# Reading the interface of a FabZ minibinder

The target is 3-hydroxyacyl-[acyl-carrier-protein] dehydratase FabZ from Rhodospirillum rubrum.

Target sequence: MQADPQENQVRTTVDIARIIDMIPHRYPFLMVDKLIDMVRGESAIGIKNVTINEPFFQGHFPNRPVMPGVLIVEAMAQTAAVLVVETLGVRAEGKIVYFMIVENARFRKPVIPGDQLRLHVAKERHRGNVWKFRGVAKVDEVVVAEATFAAMIMDEEPQP

Starting binder: DPAFFGYTYTMRVDAFLRDGEIIFRVNITLENEKEKALISAEFSLKDFGGRPILRIYVKDNFGRNYVLLIYILLDDKGRFRYVSVLLFPDPSH

None of these binders has been made or tested, so every structure and binding effect is a prediction.

## 1. What does F5I do to the N-terminal loop?

The binder's F5 rests against target residues F107, R108, K109 and P110. With isoleucine there, predicted affinity is essentially unchanged, and the starting design remains the baseline. I5 touches the same residues, which suggests this contact needs no aromatic ring.

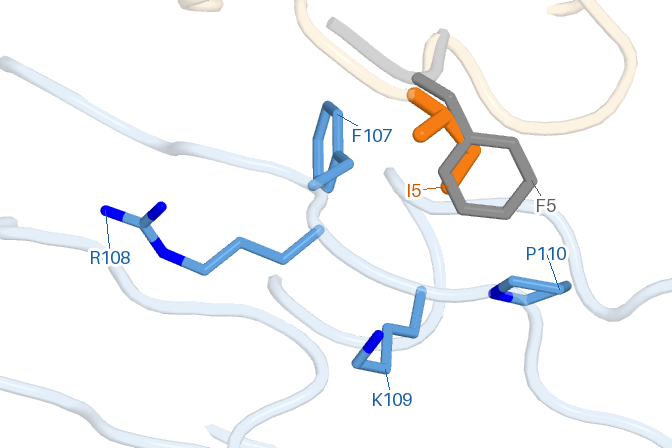
F5I beside target F107, R108, K109 and P110, with the old side chain gray, the new one orange and target residues blue. Throughout, dashed lines are the polar contacts of just the one model drawn; the text follows the consensus of the predictions, so the two can differ.

## 2. How does F5W/Y9M/R12M/L73F fare?

Besides F5, this variant changes three strand residues. Y9 touches FabZ's V70, V102, A105 and F107, R12 its I101, and L73 its P24 and H25. The set is computed to be slightly unfavorable and is dropped. W5 gains hydrogen bonds to the target backbone, M12 and F73 keep their partners, and M9 loses target V102. Removing the ring at position 9 may be the cost.

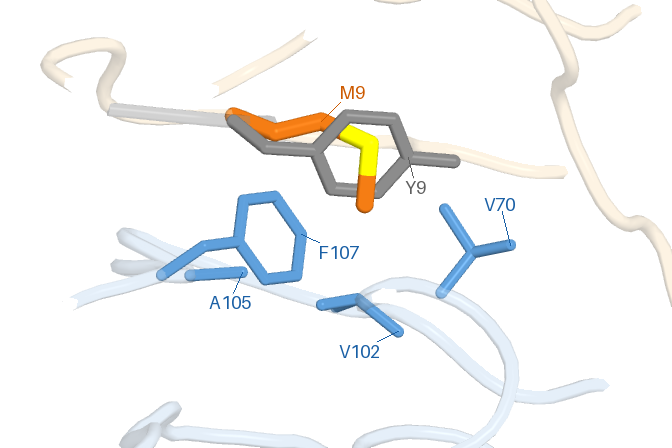
Y9M among target V70, V102, A105 and F107.

## 3. Does V13I make a difference?

V13, on the binder's first strand, forms a backbone hydrogen bond with target M100. The substitution is computed to be neutral and is not kept. I13 makes the same bond, which presumably depends little on an extra side-chain carbon.

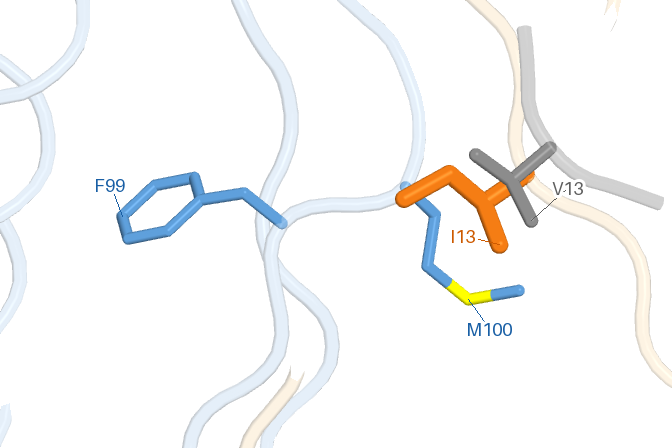
V13I next to target F99 and M100.

## 4. What about L73F alone?

L73 reaches from the fifth strand to P24 and H25 in a target loop. Predicted affinity is higher with phenylalanine, and this variant becomes the baseline. F73 keeps both contacts and adds target F29, while the binder's F80 picks up target I96. A broad ring probably covers this patch of cyclic side chains better than leucine does.

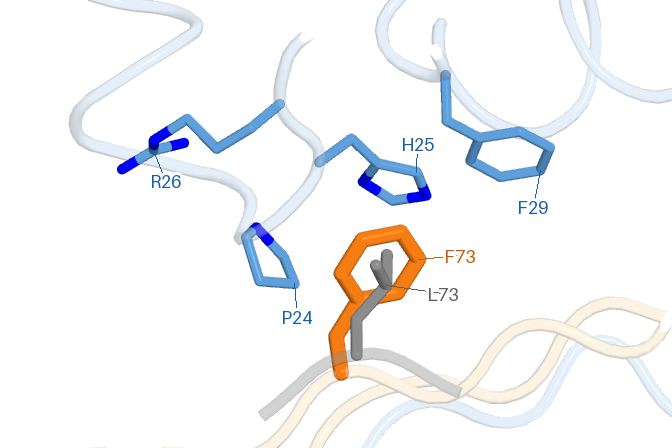
L73F against target P24, H25, R26 and F29.

## 5. What follows from Y9V/T10W/F16L/R79T?

Y9 sits among target V70, V102, A105 and F107. T10 grazes target V102 and N104, R79 grazes target G94 and E157, and F16 has no consistent partner. By the model, this variant is far less likely to bind, and it is discarded. It cannot be placed reliably on FabZ. Valine may leave position 9 underfilled, though any of the four substitutions could contribute.

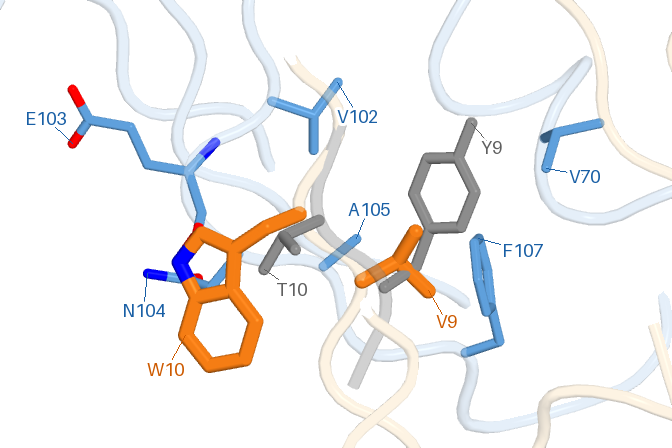
Y9V/T10W near target V70, V102, N104 and F107.

## 6. Does the hydroxyl of F73Y matter?

F73 lies against target P24, H25 and F29. Predicted affinity holds about level with tyrosine, so phenylalanine stays. Y73 keeps target P24 and H25, while the binder's L69 takes over the contact with target F29. Either ring appears to serve.

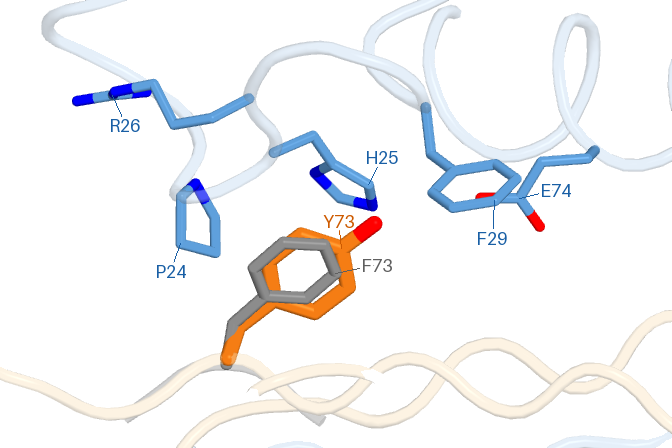
F73Y with target P24, H25, F29 and E74.

## 7. How does the sixth strand take L86R/L87Y?

L86 contacts target F29, V70, L71 and E74, and L87 just brushes target V70. Predicted affinity is far lower, and the baseline stands. The binder shifts, with Y87 against target V70. R86 forms a salt bridge with target E74 but leaves the target's V70 and L71. The ion pair may not repay the cost of putting a charge against this largely hydrophobic helix surface, although arginine is not tried alone.

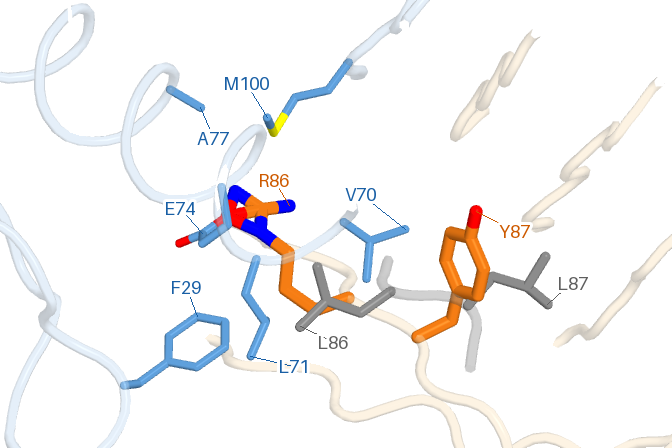
L86R/L87Y facing target F29, V70, L71 and E74.

## 8. What happens at the N-terminus with P2Y/A3D?

P2 touches target F61, while A3 only skims target V66, M67, G69 and F107. The pair is computed to be favorable and joins the baseline. Y2 takes over target F107, K109 and P110 from the binder's F5 and hydrogen-bonds to the backbone of target K109. D3 hydrogen-bonds to target H60. Together they plausibly anchor the loop better, but their shares cannot be separated.

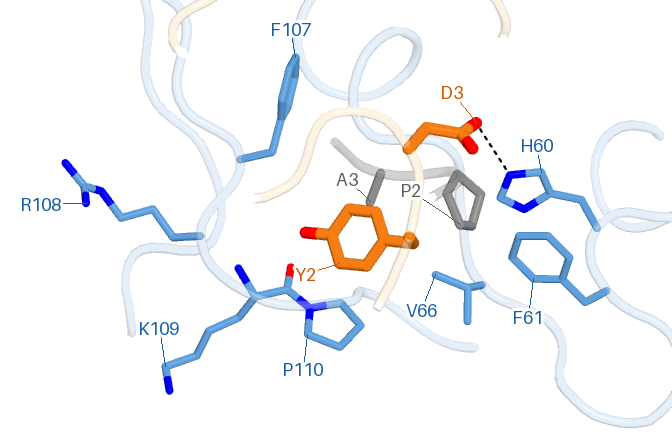
P2Y/A3D beside target H60, F61, F107, K109 and P110.

## 9. What is the effect of Y7E?

Y7, in the loop before the first strand, makes only glancing contact with target A105 and R106. Glutamate is computed to be strongly unfavorable and is rejected. No dependable binding geometry emerges, and the old contacts do not explain so large a loss. Tyrosine might support the binder's own structure.

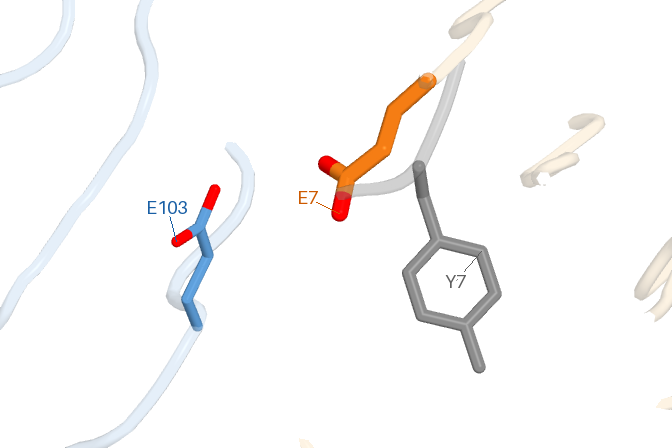
Y7E near target E103, with the old binder laid onto the new pose.

## 10. Where does F5W/T8Q/V13F/A15Y lead?

F5 now touches target R108, and T8 target N104 and R106. V13 and A15 pair with the target backbone at M100 and Y98. Predicted affinity is much lower, so none of the substitutions is kept. The binder sits differently, with W5 on target R125, H126 and R127, and Y15 on the target's C-terminal tail. Bulky rings at positions 13 and 15 may disrupt the original strand pairing.

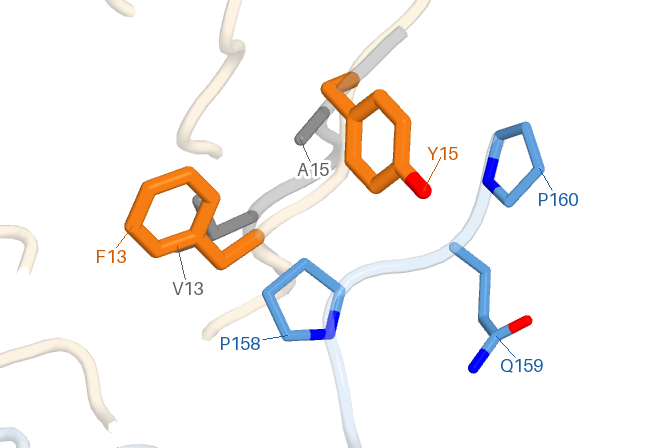
V13F/A15Y by target P158, Q159 and P160, with the old binder laid onto the new pose.

## 11. How does Y2L/Y9L/E35D/R81E compare?

Y2 touches target F107, K109 and P110, and Y9 the patch around target V102. R81 contacts target G94 and the backbone of target V97, while E35 has no regular partner. The model makes this variant far less likely to bind, leaving the baseline in place. Its position on FabZ is uncertain. Losing both rings is a plausible cause, as is the charge reversal at position 81.

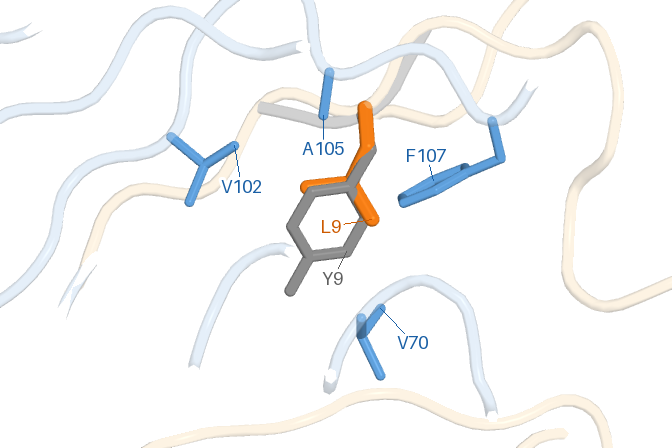
Y9L among target V70, V102, A105 and F107.

## 12. Does L17Y/F80L change the picture?

L17 lies along the target's tail at P158, Q159 and P160, and loop residue F80 touches target I96. Predicted affinity is about the same, and the pair is set aside. Y17 hydrogen-bonds to target Q159 and L80 meets target Y98 and E157, but F73 loses target H25 and F29. The gains and losses may cancel.

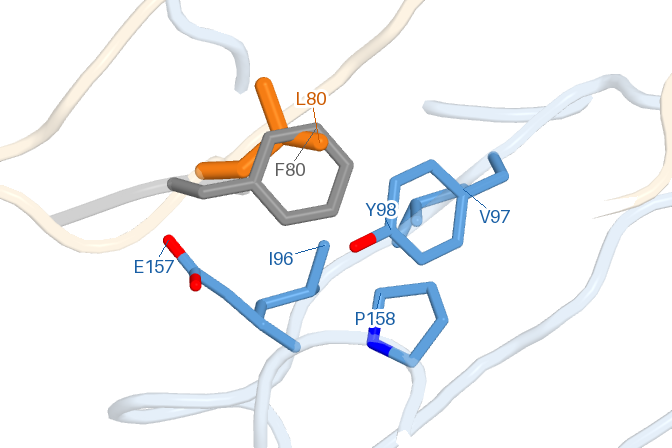
F80L near target I96, Y98 and E157.

## 13. What comes of F5Y/Y9F/T10N/L17Y?

F5 touches target R108, Y9 the hydrophobic patch around target V102, and L17 the target's tail. T10 hydrogen-bonds to the backbone of target N104. Predicted affinity is slightly higher, making this the new baseline. F9 retains target V102, A105 and F107, and N10 keeps the hydrogen bond while adding target E103. Y5 and Y17 gain no partners. Phenylalanine may suit the nonpolar patch, but no single substitution can take the credit.

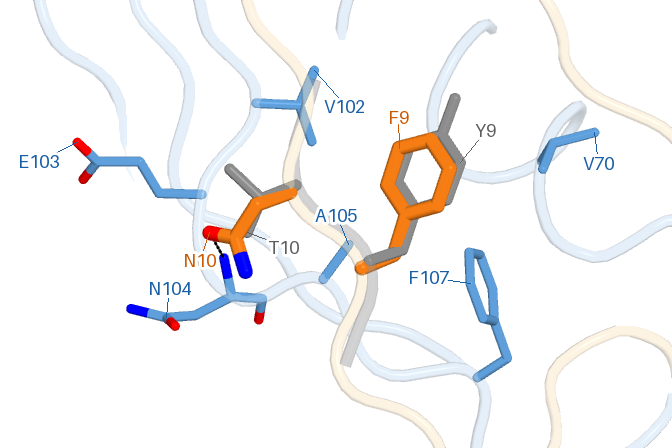
Y9F/T10N alongside target V102, E103, N104, A105 and F107.

## 14. What does D1L/I22W/R79K/R81L do?

D1 has no lasting contact, I22 and R79 touch target E157, and R81 pairs with the backbone of target V97. The combination is computed to be unfavorable and is dropped. W22 and L81 reach target I96, and K79 forms a salt bridge with target E93. However, the binder shifts and Y2 loses target V66, F107 and K109, which may outweigh those gains.

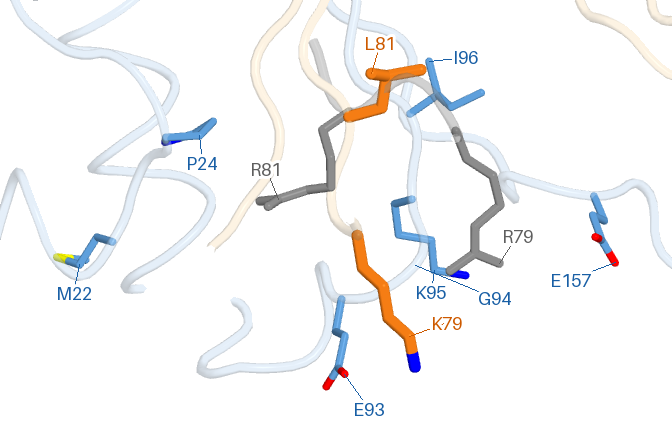
R79K/R81L near target E93, K95, I96 and E157.

## 15. How does the fifth strand respond to Y71V?

Y71 leans on target F29. With valine, the variant is less likely to bind, by the model, so tyrosine stays. V71 still touches target F29, but Y2 loses target V66, F107 and K109. The larger side chain may help seat the whole binder.

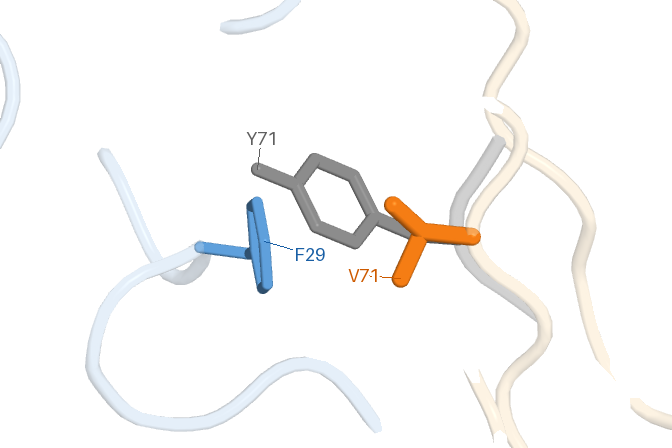
Y71V beside target F29.

## 16. Does side-chain length matter in V83L?

V83, on the sixth strand, has only marginal contact with target V97, Y98 and F99. Predicted affinity hardly moves, and valine is retained. L83 meets the same residues just as lightly, so its extra length apparently adds little.

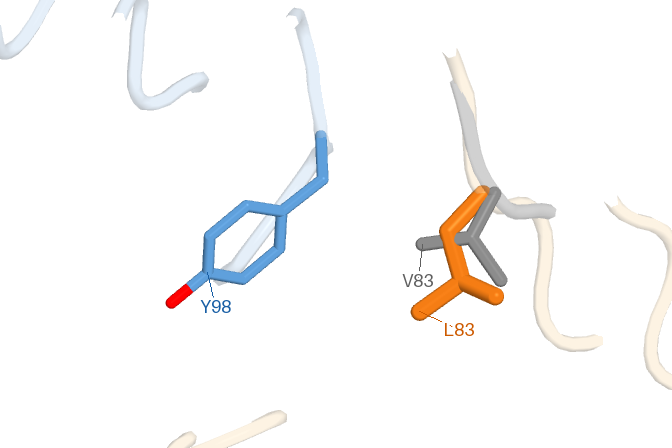
V83L next to target Y98.

## 17. What is the result of Y17V/Y71I/V83W/S84K?

Y17 touches target Q159 and P160, and Y71 target F29. V83 skirts the strand around target Y98, and S84 hydrogen-bonds to target E74. This variant is computed to be highly unfavorable and is not adopted. V17 lets go of the tail, I71 keeps target F29 and W83 meets target Y98. K84 touches target F29 and E74 without serine's hydrogen bond, and R81 loses its backbone bond to target V97. Crowding at positions 83 and 84 may add to the loss of the ring at 71.

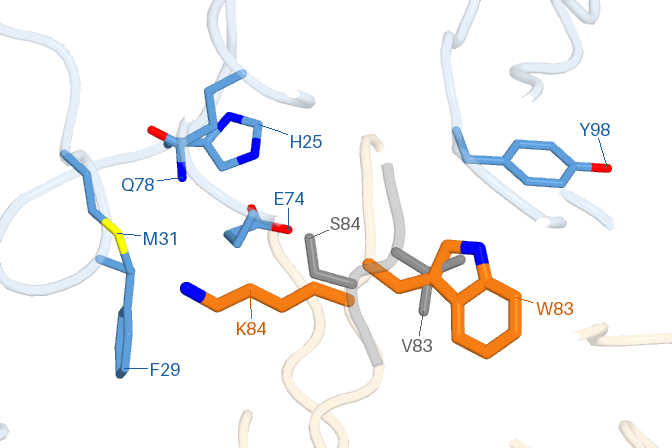
V83W/S84K among target H25, F29, E74 and Y98.

## What does FabZ want from a binder?

The best design is variant 13, which carries P2Y/A3D/F5Y/Y9F/T10N/L17Y/L73F relative to the start. Its predicted affinity is far higher than the starting design's, and its interface is modelled with confidence.

Final binder: DYDFYGYTFNMRVDAFYRDGEIIFRVNITLENEKEKALISAEFSLKDFGGRPILRIYVKDNFGRNYVLLIYIFLDDKGRFRYVSVLLFPDPSH

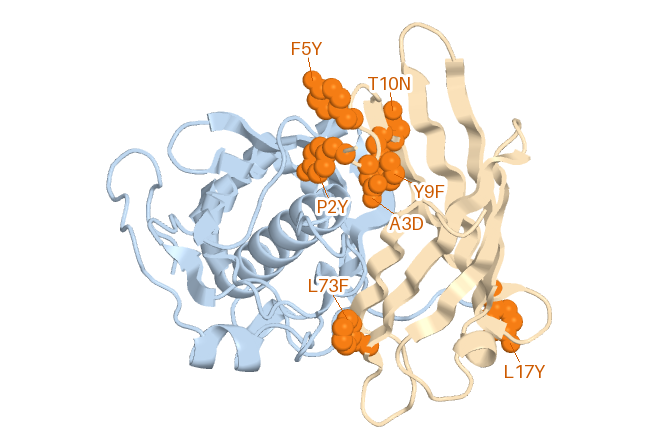
The final complex, with the target pale blue, the binder pale orange and side chains that differ from the start as orange spheres.

The predictions favor a binder that pairs backbones with FabZ, running positions 9 to 13 along target M100 to A105 and bonding position 81 to target V97. Around that pairing they favor aromatic rings: phenylalanine or tyrosine at 73 against target P24 and H25, and tyrosine at 71 against target F29. On the less direct evidence of combined substitutions, they also favor a ring at 9, tyrosine at 2 near target P110 with aspartate at 3 near target H60, a small hydrogen-bonding residue at 84 for target E74, and a hydrophobic one at 86.

The predictions argue against glutamate at 7 and valine at 71. Smaller aliphatic residues at 9, bulky rings at 13 and 15, and long positive side chains at 84 or 86 also look best avoided, though each appears only alongside other substitutions.